Interviewer: The site on this Rhs type IV secretion protein from Thauera mixes aromatic and aliphatic side chains with charged groups and exposed backbone. How does a 68-residue minibinder cover the greasy parts while giving the polar ones suitable partners?

The target sequence is: MWKFEYDAHGNLVASQTPEQAKVSTRSTYRYDPALHGLLAGRSVPGSGSAGQSVSYARNALGQVTRAETRDGAGNLVVAYDYQYDAAHRVVRIVDSRGGKALDYAWTPAGRLASTTLDGHVWRFQYDGVGRLAAIVAPNGATIEMKLLQSRARLFLR

The starting binder is: DEDEEEVIEELYEVFKRLFEEVGIDEETAEESFEEFLELLKTIDYEASFNSILLYFFQYLFTVYIRKN

Computed backbone of the complex, before any changes:
């Protein structure tokens, strides 16, 4: 059975899966006191160096500018740097160790125009009312949005 | 809601194809989609499609880096 712990503000500060309960461990969550309620980090326990922790750095608007994952010995496993445009939209996420990047391009209307990952480019087409109508794959093939086209939003439960 | 279930199935088929385009195997893609849905539910259970694309490509990137 999953277990959850919350602080006085209602923020999740610990969680425990059934598997973690078997070894009396739990995941922990930290929050930025200057930016009330914003996640500052997460730690997932493991034996030896198998555990991982994620920490976040943020700009003045609370947007993530860097995310670091470290193993249980404190070694950097992966780090991502986030870049934003003047409209505060993400335009680039860089794997700082390996140098690969994900790029986002935006239309003047503020819709996602394309993404680029390691030379692969996906382009997005919109209908006359601004709903996503298709994704054009790197090889030029078109993926049409049938049921997604009928909606402005997806309701998840 | 049955309508939402059909949309989620369409989303899975789309995302599976996107994973395949970058060489991610089908087993990894299936596991990753389930994880992505859980993450998306905790962020915004009534998400716009622009937001879904934004989050998915960010997530795809993390899977890609782990595999390469």
């Amino acid at each position: 059975m999953w277990k959850f712990e919350y602080d006085a503000h209602g923020n999740l500060v610990a969680s425990q899966t059934p598997e973690q309960a078997k070894v009396s461990t739990r995941s922990t969550y930290r929050y930025d006191p200057a930016l009330h309620g914003l996640l500052a980090g997460r730690s997932v326990p493991g034996s030896g160096s198998a555990g991982q922790s994620v920490s976040y750095a943020r700009n003045a608007l609370g947007q993530v500018t860097r995310a670091e994952t470290r193993d249980g010995a404190g070694n950097l496993v992966v780090a991502y740097d986030y870049q934003y445009d003047a409209a505060h939209r993400v335009v680039r996420i860089v794997d700082s160790r390996g140098g690969k990047a994900l790029d986002y391009a935006w239309t003047p209307a503020g819709r996602l125009a394309s993404t680029t990952l390691d030379g692969h480019v996906w382009r997005f087409q919109y209908d006359g009312v601004g709903r996503l109508a298709a994704i054009v794959a790197p090889n030029g093939a078109t993926i049409e949005m049938k049921l997604l086209q009928s909606r402005a939003r997806l309701f998840l439960r | 809601d049955e309508d939402e279930e059909e949309v989620i199935e369409e989303l899975y088929e789309v995302f599976k194809r996107l994973f395949e385009e970058v060489g991610i195997d089908e087993e990894t893609a299936e596991e990753s989609f389930e994880e992505f849905l859980e993450l998306l539910k905790t962020i915004d259970y009534e998400a716009s499609f622009n937001s879904i694309l934004l989050y998915f490509f960010q997530y795809l990137f993390t899977v890609y880096i782990r595999k390469n």

Designer: Each round tests replacements in the binder against the working design, the best one so far. Every structure and every effect on binding comes from computation, not from experiment.

Interviewer: If the binder takes Glu21 to Lys and Val22 to Tyr, which way does binding move?

Designer: Sharply downward, the prediction says. In the first helix, Glu21 rests on target Trp122, Ala137 and Pro138, and Val22 on target His120 and Trp122. The variant cannot be placed reliably, so its contacts offer no explanation. The starting design stays.

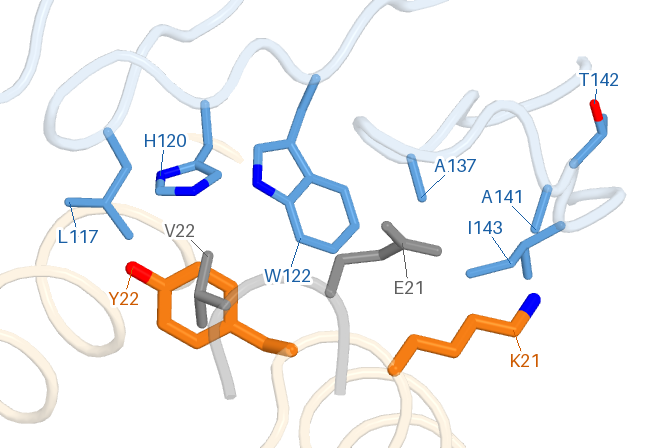
Glu21 to Lys and Val22 to Tyr near target His120, Trp122 and Ala137, with old side chains gray, new ones orange and target residues blue. Dashes in these pictures mark polar contacts in a single prediction; some don't hold up in repeat predictions, and the text doesn't count them.

Interviewer: Do Val22 to Ile and Phe57 to Ile make it bind better?

Designer: No, predicted binding is worse, so both are dropped. Ile22 loses target His120, while Ile57, in the third helix, loses target Trp122. Hydrogen bonds from the binder's backbone to target Tyr104 also go. The ring may fill this aromatic patch better, though either replacement could be responsible.

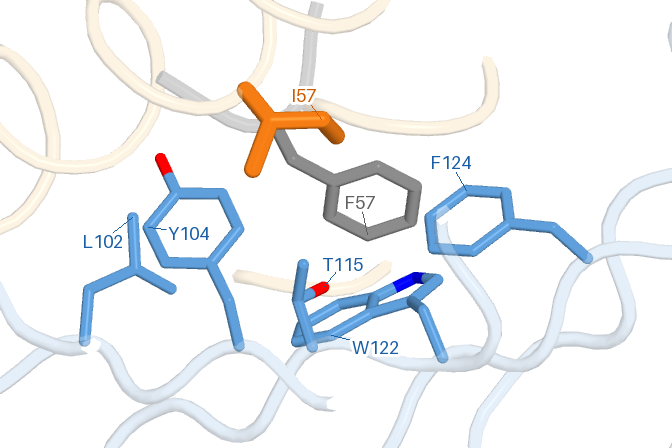
Phe57 to Ile among target Tyr104, Trp122 and Phe124.

Interviewer: Would Ala47 to Phe hurt the binder's grip?

Designer: No, it is expected to improve it. This loop residue keeps its backbone hydrogen bond with target Leu154, and the new ring lies against target Leu156. That probably adds buried nonpolar surface beside an existing backbone pairing. Phe47 enters the working design.

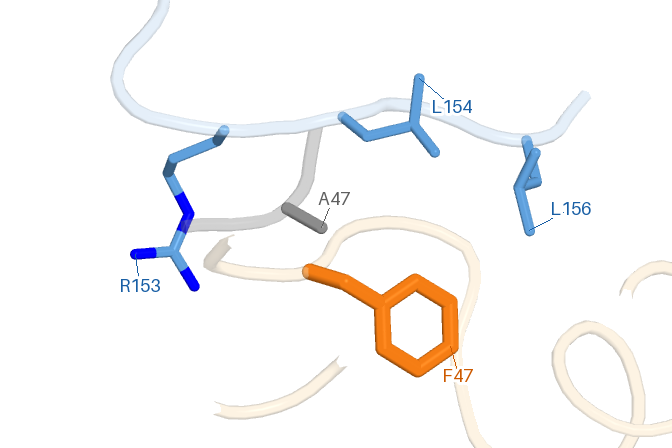
Ala47 to Phe beside target Arg153, Leu154 and Leu156.

Interviewer: Tighter or looser after Leu40 to Met?

Designer: Neither, really, as modelled. Both side chains reach from the second helix to target Leu156, suggesting that either flexible hydrophobe serves. Leu40 stays.

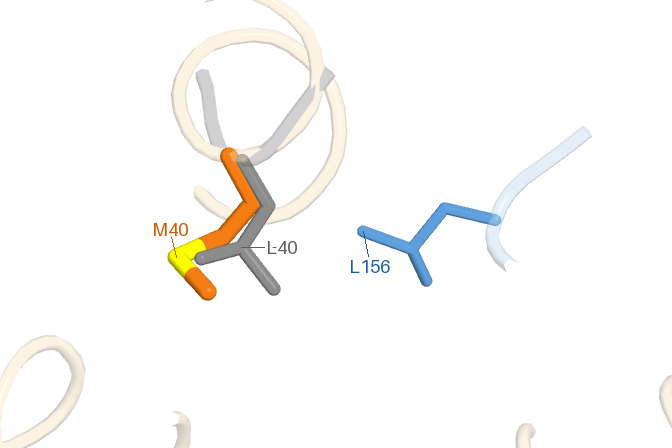
Leu40 to Met beside target Leu156.

Interviewer: Do Phe57 to Tyr and Phe61 to Tyr weaken or strengthen the association?

Designer: They weaken it in the prediction. Both rings keep their neighbours, and Tyr61 even hydrogen bonds to the backbone of target Asp95 and Lys100. Stripping water from the hydroxyls may cost more than those bonds repay, and some distant contacts also vanish. Both phenylalanines remain.

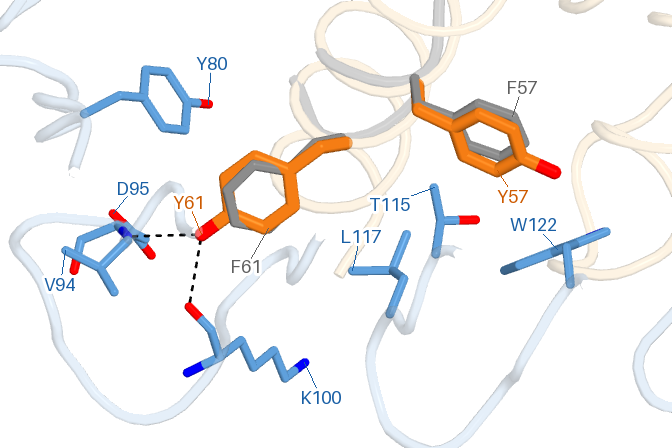
Phe57 to Tyr and Phe61 to Tyr near target Asp95, Lys100 and Trp122.

Interviewer: Is binding preserved with Glu46 to Gln and Phe47 to Lys?

Designer: No, computed binding is reduced, and neither is kept. Position 46 gives up its salt bridge with target Arg153, Lys47 only grazes target Leu156, and the binder loop loses its backbone bonds to target Leu154 and Leu156. The pair seems to loosen the whole loop.

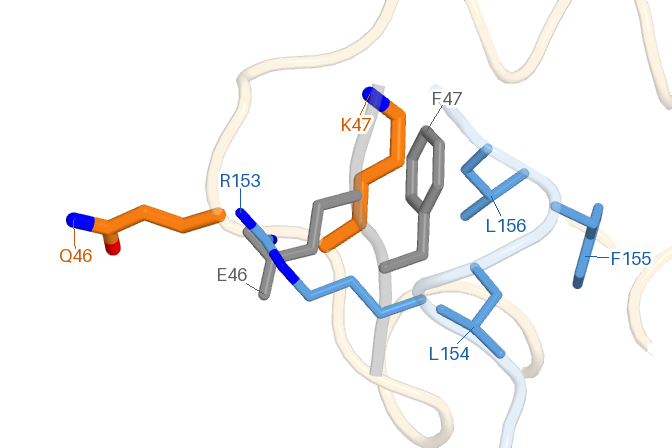
Glu46 to Gln and Phe47 to Lys along target Arg153 through Leu156.

Interviewer: Suppose the working design acquires Val14 to Trp. Where does binding go?

Designer: Far down, by prediction. Val14, in the first helix, touches target Ile143 and Met145. Tryptophan also reaches target Ile135 and Leu148, but binder Glu10 stops packing against that leucine and hydrogen bonds disappear elsewhere. The large ring probably disturbs how the helix sits, so valine stays.

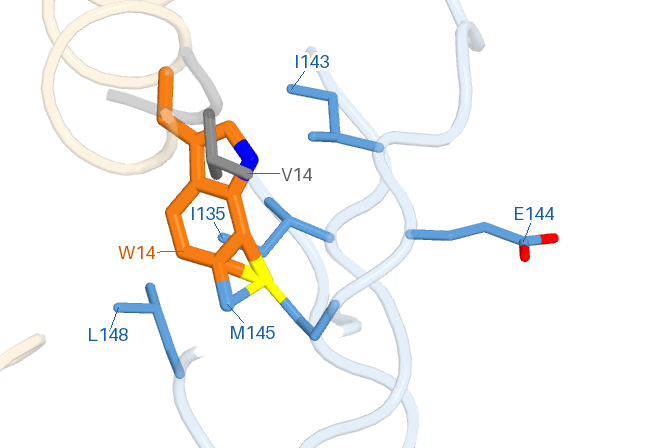
Val14 to Trp among target Ile135, Ile143, Met145 and Leu148.

Interviewer: Do Glu34 to Arg and Asn50 to Ala improve binding?

Designer: No, it is predicted to stay about the same. Either residue at 34 leans on target Trp2. Ala50 forfeits a hydrogen bond to target Tyr126, which is apparently dispensable or offset by new packing elsewhere. Neither is adopted.

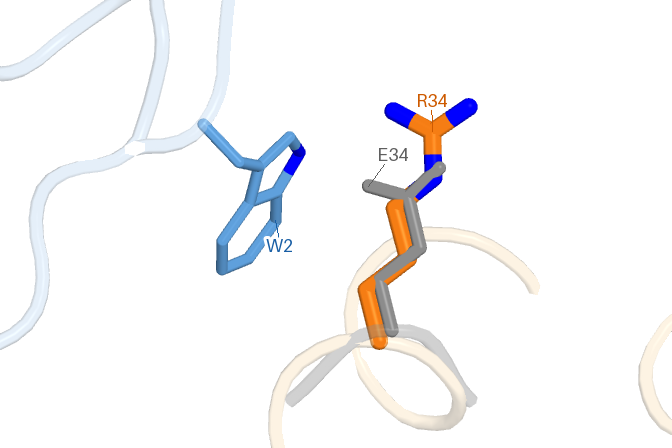
Glu34 to Arg beside target Trp2.

Interviewer: Would Glu35 to Arg with Leu40 to Tyr hurt the grip?

Designer: Yes, the modelled grip weakens greatly, and both are discarded. In the second helix, Glu35 forms a salt bridge with target Arg42, where arginine sets positive against positive. Tyr40 still meets target Leu156. Repulsion is a plausible cause, though the bulkier ring may contribute.

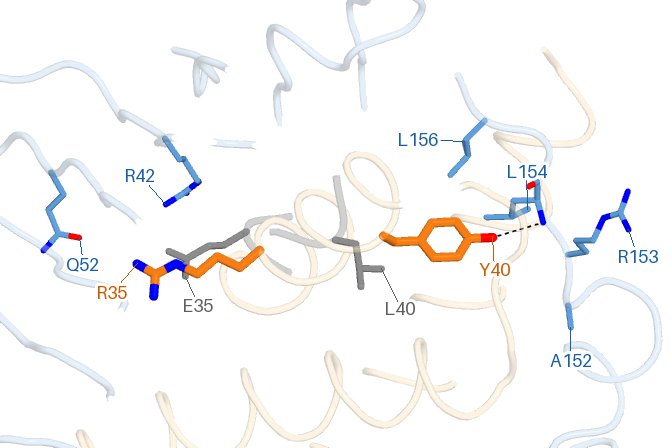
Glu35 to Arg and Leu40 to Tyr near target Arg42 and Leu156, with the old binder overlaid on the new pose.

Interviewer: Is it tighter or looser with Glu10 to Asp?

Designer: Neither, in the calculation. Glu10 hydrogen bonds to the backbone of target Lys146, Leu147 and Leu148, while the shorter aspartate merely touches that Leu147. The contacts don't explain why this costs so little. Glu10 remains.

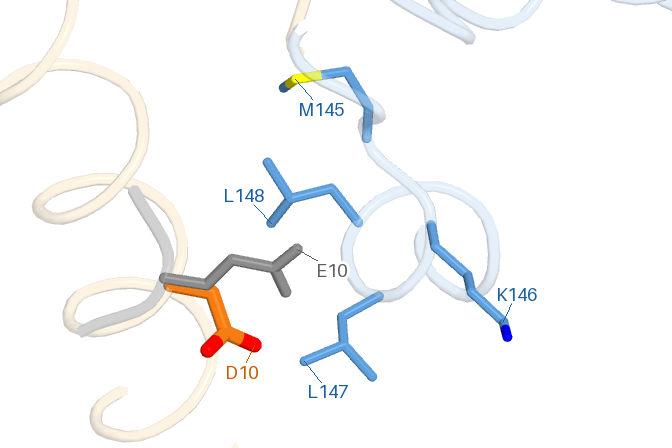
Glu10 to Asp beside target Lys146, Leu147 and Leu148.

Interviewer: Do Val14 to Ala, Glu46 to Ile and Phe49 to Val strengthen or weaken the association?

Designer: They are predicted to weaken it, so none is kept. Ala14 loses target Ile143, and Ile46 cannot form the salt bridge with target Arg153. Val49, in the third helix, leaves the target's Arg151 to Leu154 loop and touches only its Leu132 and Leu148. Any of these losses could matter.

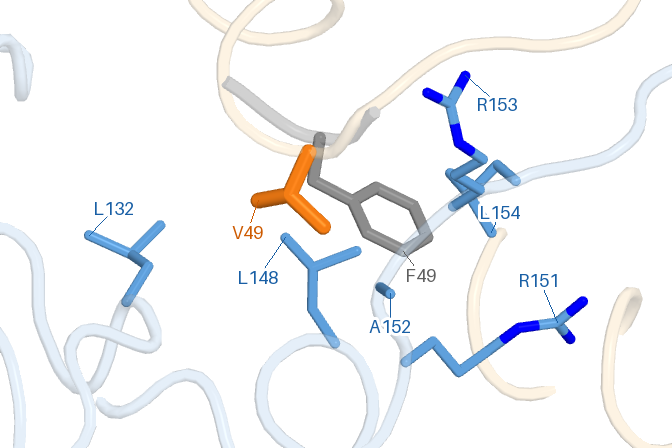
Phe49 to Val near target Leu132, Leu148 and Leu154.

Interviewer: Does binding hold up with Glu4 to Arg and Phe49 to Leu?

Designer: It holds and improves, as computed. Leu49 settles among target Leu132, Met145, Leu148 and Leu154, a greasy cluster that seems to suit its shape. Arg4 trades the glutamate's links to target Arg151 and Phe155 for hydrogen bonds to the backbone of target Leu156 and Arg157. Both join the working design, and their contributions can't be separated.

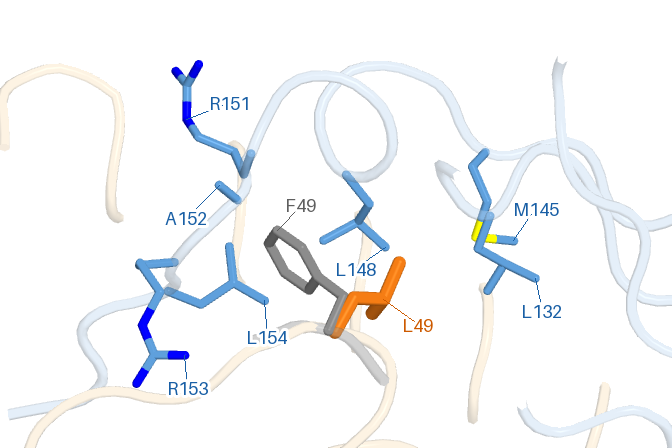
Phe49 to Leu among target Leu132, Met145, Leu148 and Leu154.

Interviewer: Would Val7 to Ile, Thr42 to Ser and Leu54 to Gln harm the grip?

Designer: No, the predicted grip improves. Ile7 sits against target Leu147 and Leu154, which valine only brushes. Ser42 contacts target Asn11 and Leu12 instead of target Tyr29 and Leu39. Gln54 loses target Val90 but keeps target Tyr104 and Trp106. Fuller packing at 7 may help, though this round isolates nothing. All three are carried forward.

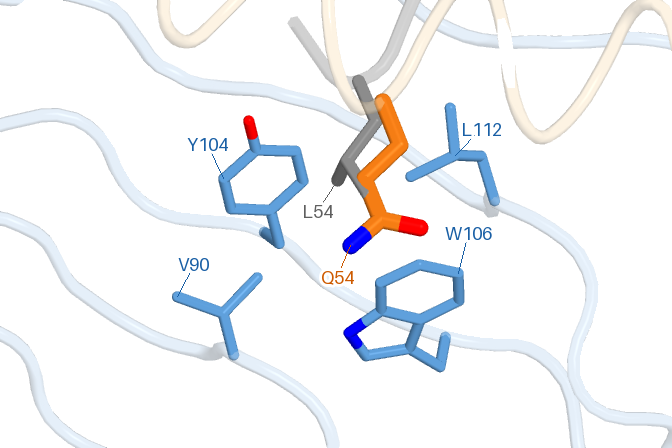
Leu54 to Gln near target Val90, Tyr104 and Trp106.

Interviewer: Tighter or looser after Glu35 to Arg and Ser48 to Ala?

Designer: Looser, by prediction, so both are set aside. Arg35 loses the salt bridge with target Arg42 and the hydrogen bond to target Tyr29. Loop position 48 hardly meets the target either way, making the charge reversal the likelier cause.

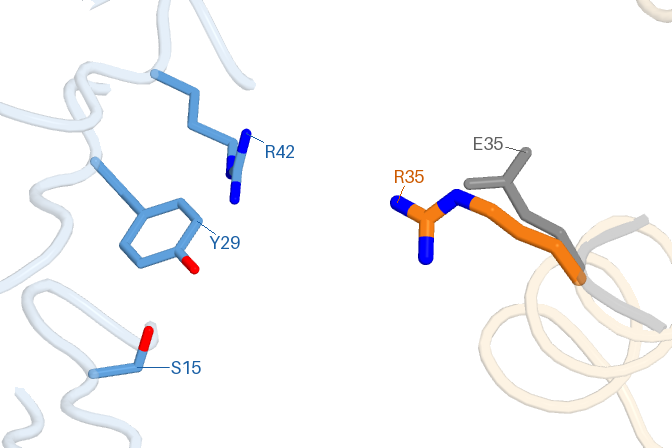
Glu35 to Arg near target Tyr29 and Arg42.

Interviewer: Does Glu21 to Lys alone weaken or strengthen the association?

Designer: It weakens the computed association. Lysine still lies on target Trp122 and Ala137, but loses target Pro138 and the hydrogen bond to target Asn139. Glutamate seems to supply both packing and a suitable acceptor, and it stays.

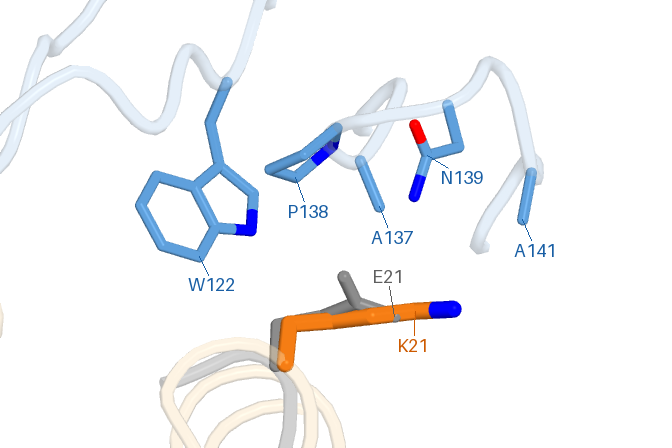
Glu21 to Lys near target Trp122, Pro138 and Asn139.

Interviewer: Is binding preserved with Ser48 to Gly and Leu49 to Glu?

Designer: No, it is predicted to fall steeply. Glu49 abandons the hydrophobic cluster and just skims target Arg131 and Gln149, while Gly48 makes no lasting contact. Burying a charge there is probably too costly, and glycine may slacken the loop. Neither is taken.

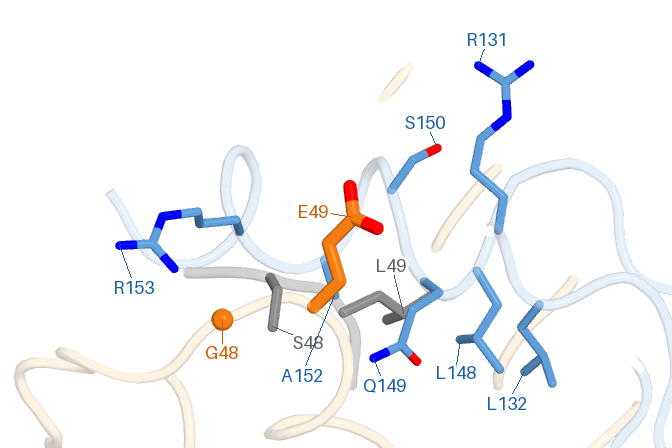
Ser48 to Gly and Leu49 to Glu near target Arg131, Leu132, Leu148 and Gln149.

Interviewer: With Glu21 to Met, Glu35 to Val and Ile43 to Asn, which way would binding move?

Designer: A long way down, in the model. Met21 lacks the hydrogen bond to target Asn139, Val35 loses target Tyr29 and Arg42, and Asn43 leaves target Leu39. Polar pairings and a greasy contact disappear together, so the blame may be shared. The working design is unchanged.

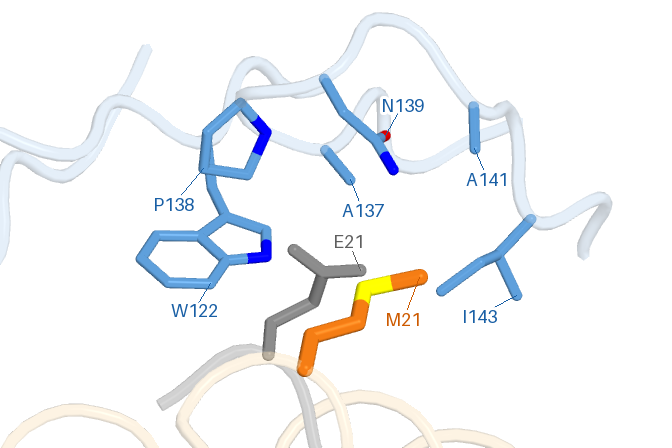
Glu21 to Met near target Ala137, Asn139 and Ile143.

Interviewer: Do Val22 to Tyr, Asn50 to Trp and Tyr55 to Asn make it bind better?

Designer: No, predicted binding is much worse, and none is kept. Tyr22 gains a hydrogen bond to target Trp122, but Trp50 sacrifices those to target Tyr126 and the backbone of target Leu112, and Asn55 loses target Gly37. Since alanine at 50 is tolerated in an earlier pair, crowding by the new rings may matter more than the missing bonds.

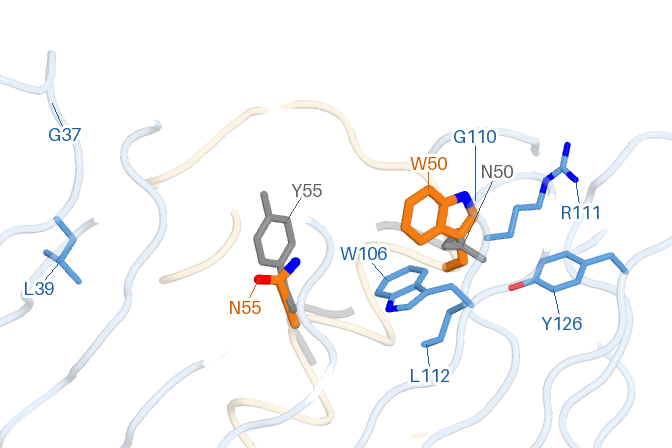
Asn50 to Trp and Tyr55 to Asn near target Gly37, Trp106, Leu112 and Tyr126.

Interviewer: Which design comes out best overall?

Designer: The one carrying Glu4 to Arg, Val7 to Ile, Thr42 to Ser, Ala47 to Phe, Phe49 to Leu and Leu54 to Gln. It is predicted to bind far better than the start, with a confidently modelled interface.

Its sequence is: DEDREEIIEELYEVFKRLFEEVGIDEETAEESFEEFLELLKSIDYEFSLNSILQYFFQYLFTVYIRKN

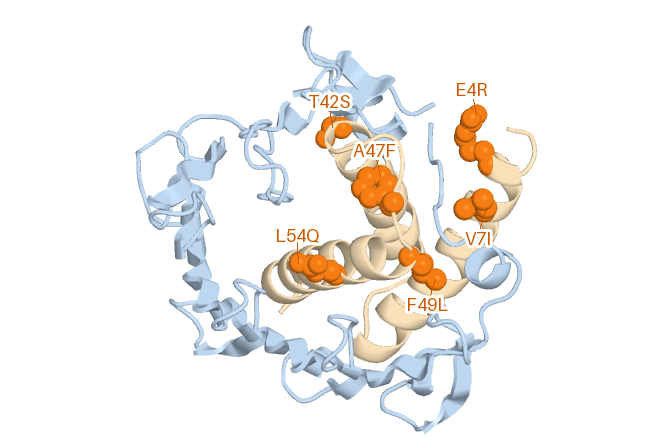
The final complex, with the target pale blue, the binder pale orange and side chains that differ from the start as orange spheres.

Interviewer: So what does this target want from a binder?

Designer: The predictions favor well-fitted hydrophobes around the target's C-terminal stretch. The clearest case is binder Phe47, covering target Leu156 while its loop pairs with the target's backbone. Binder Leu49 and Ile7 fit the same picture, though each arrives with other replacements. Across the target's strands, the favored binder keeps compact valines at 14 and 22 and phenylalanines at 57 and 61. Its glutamates at 21, 35 and 46 supply polar partners for target Asn139, Arg42 and Arg153, respectively.

The predictions argue directly against tryptophan at binder position 14 and lysine at 21. From combined replacements, they also caution against arginine at 35, charge at 47 or 49, and large rings at 22 or 50. Extra contacts alone do not ensure better predicted binding: a side chain needs the size and polarity that suit its patch of the target.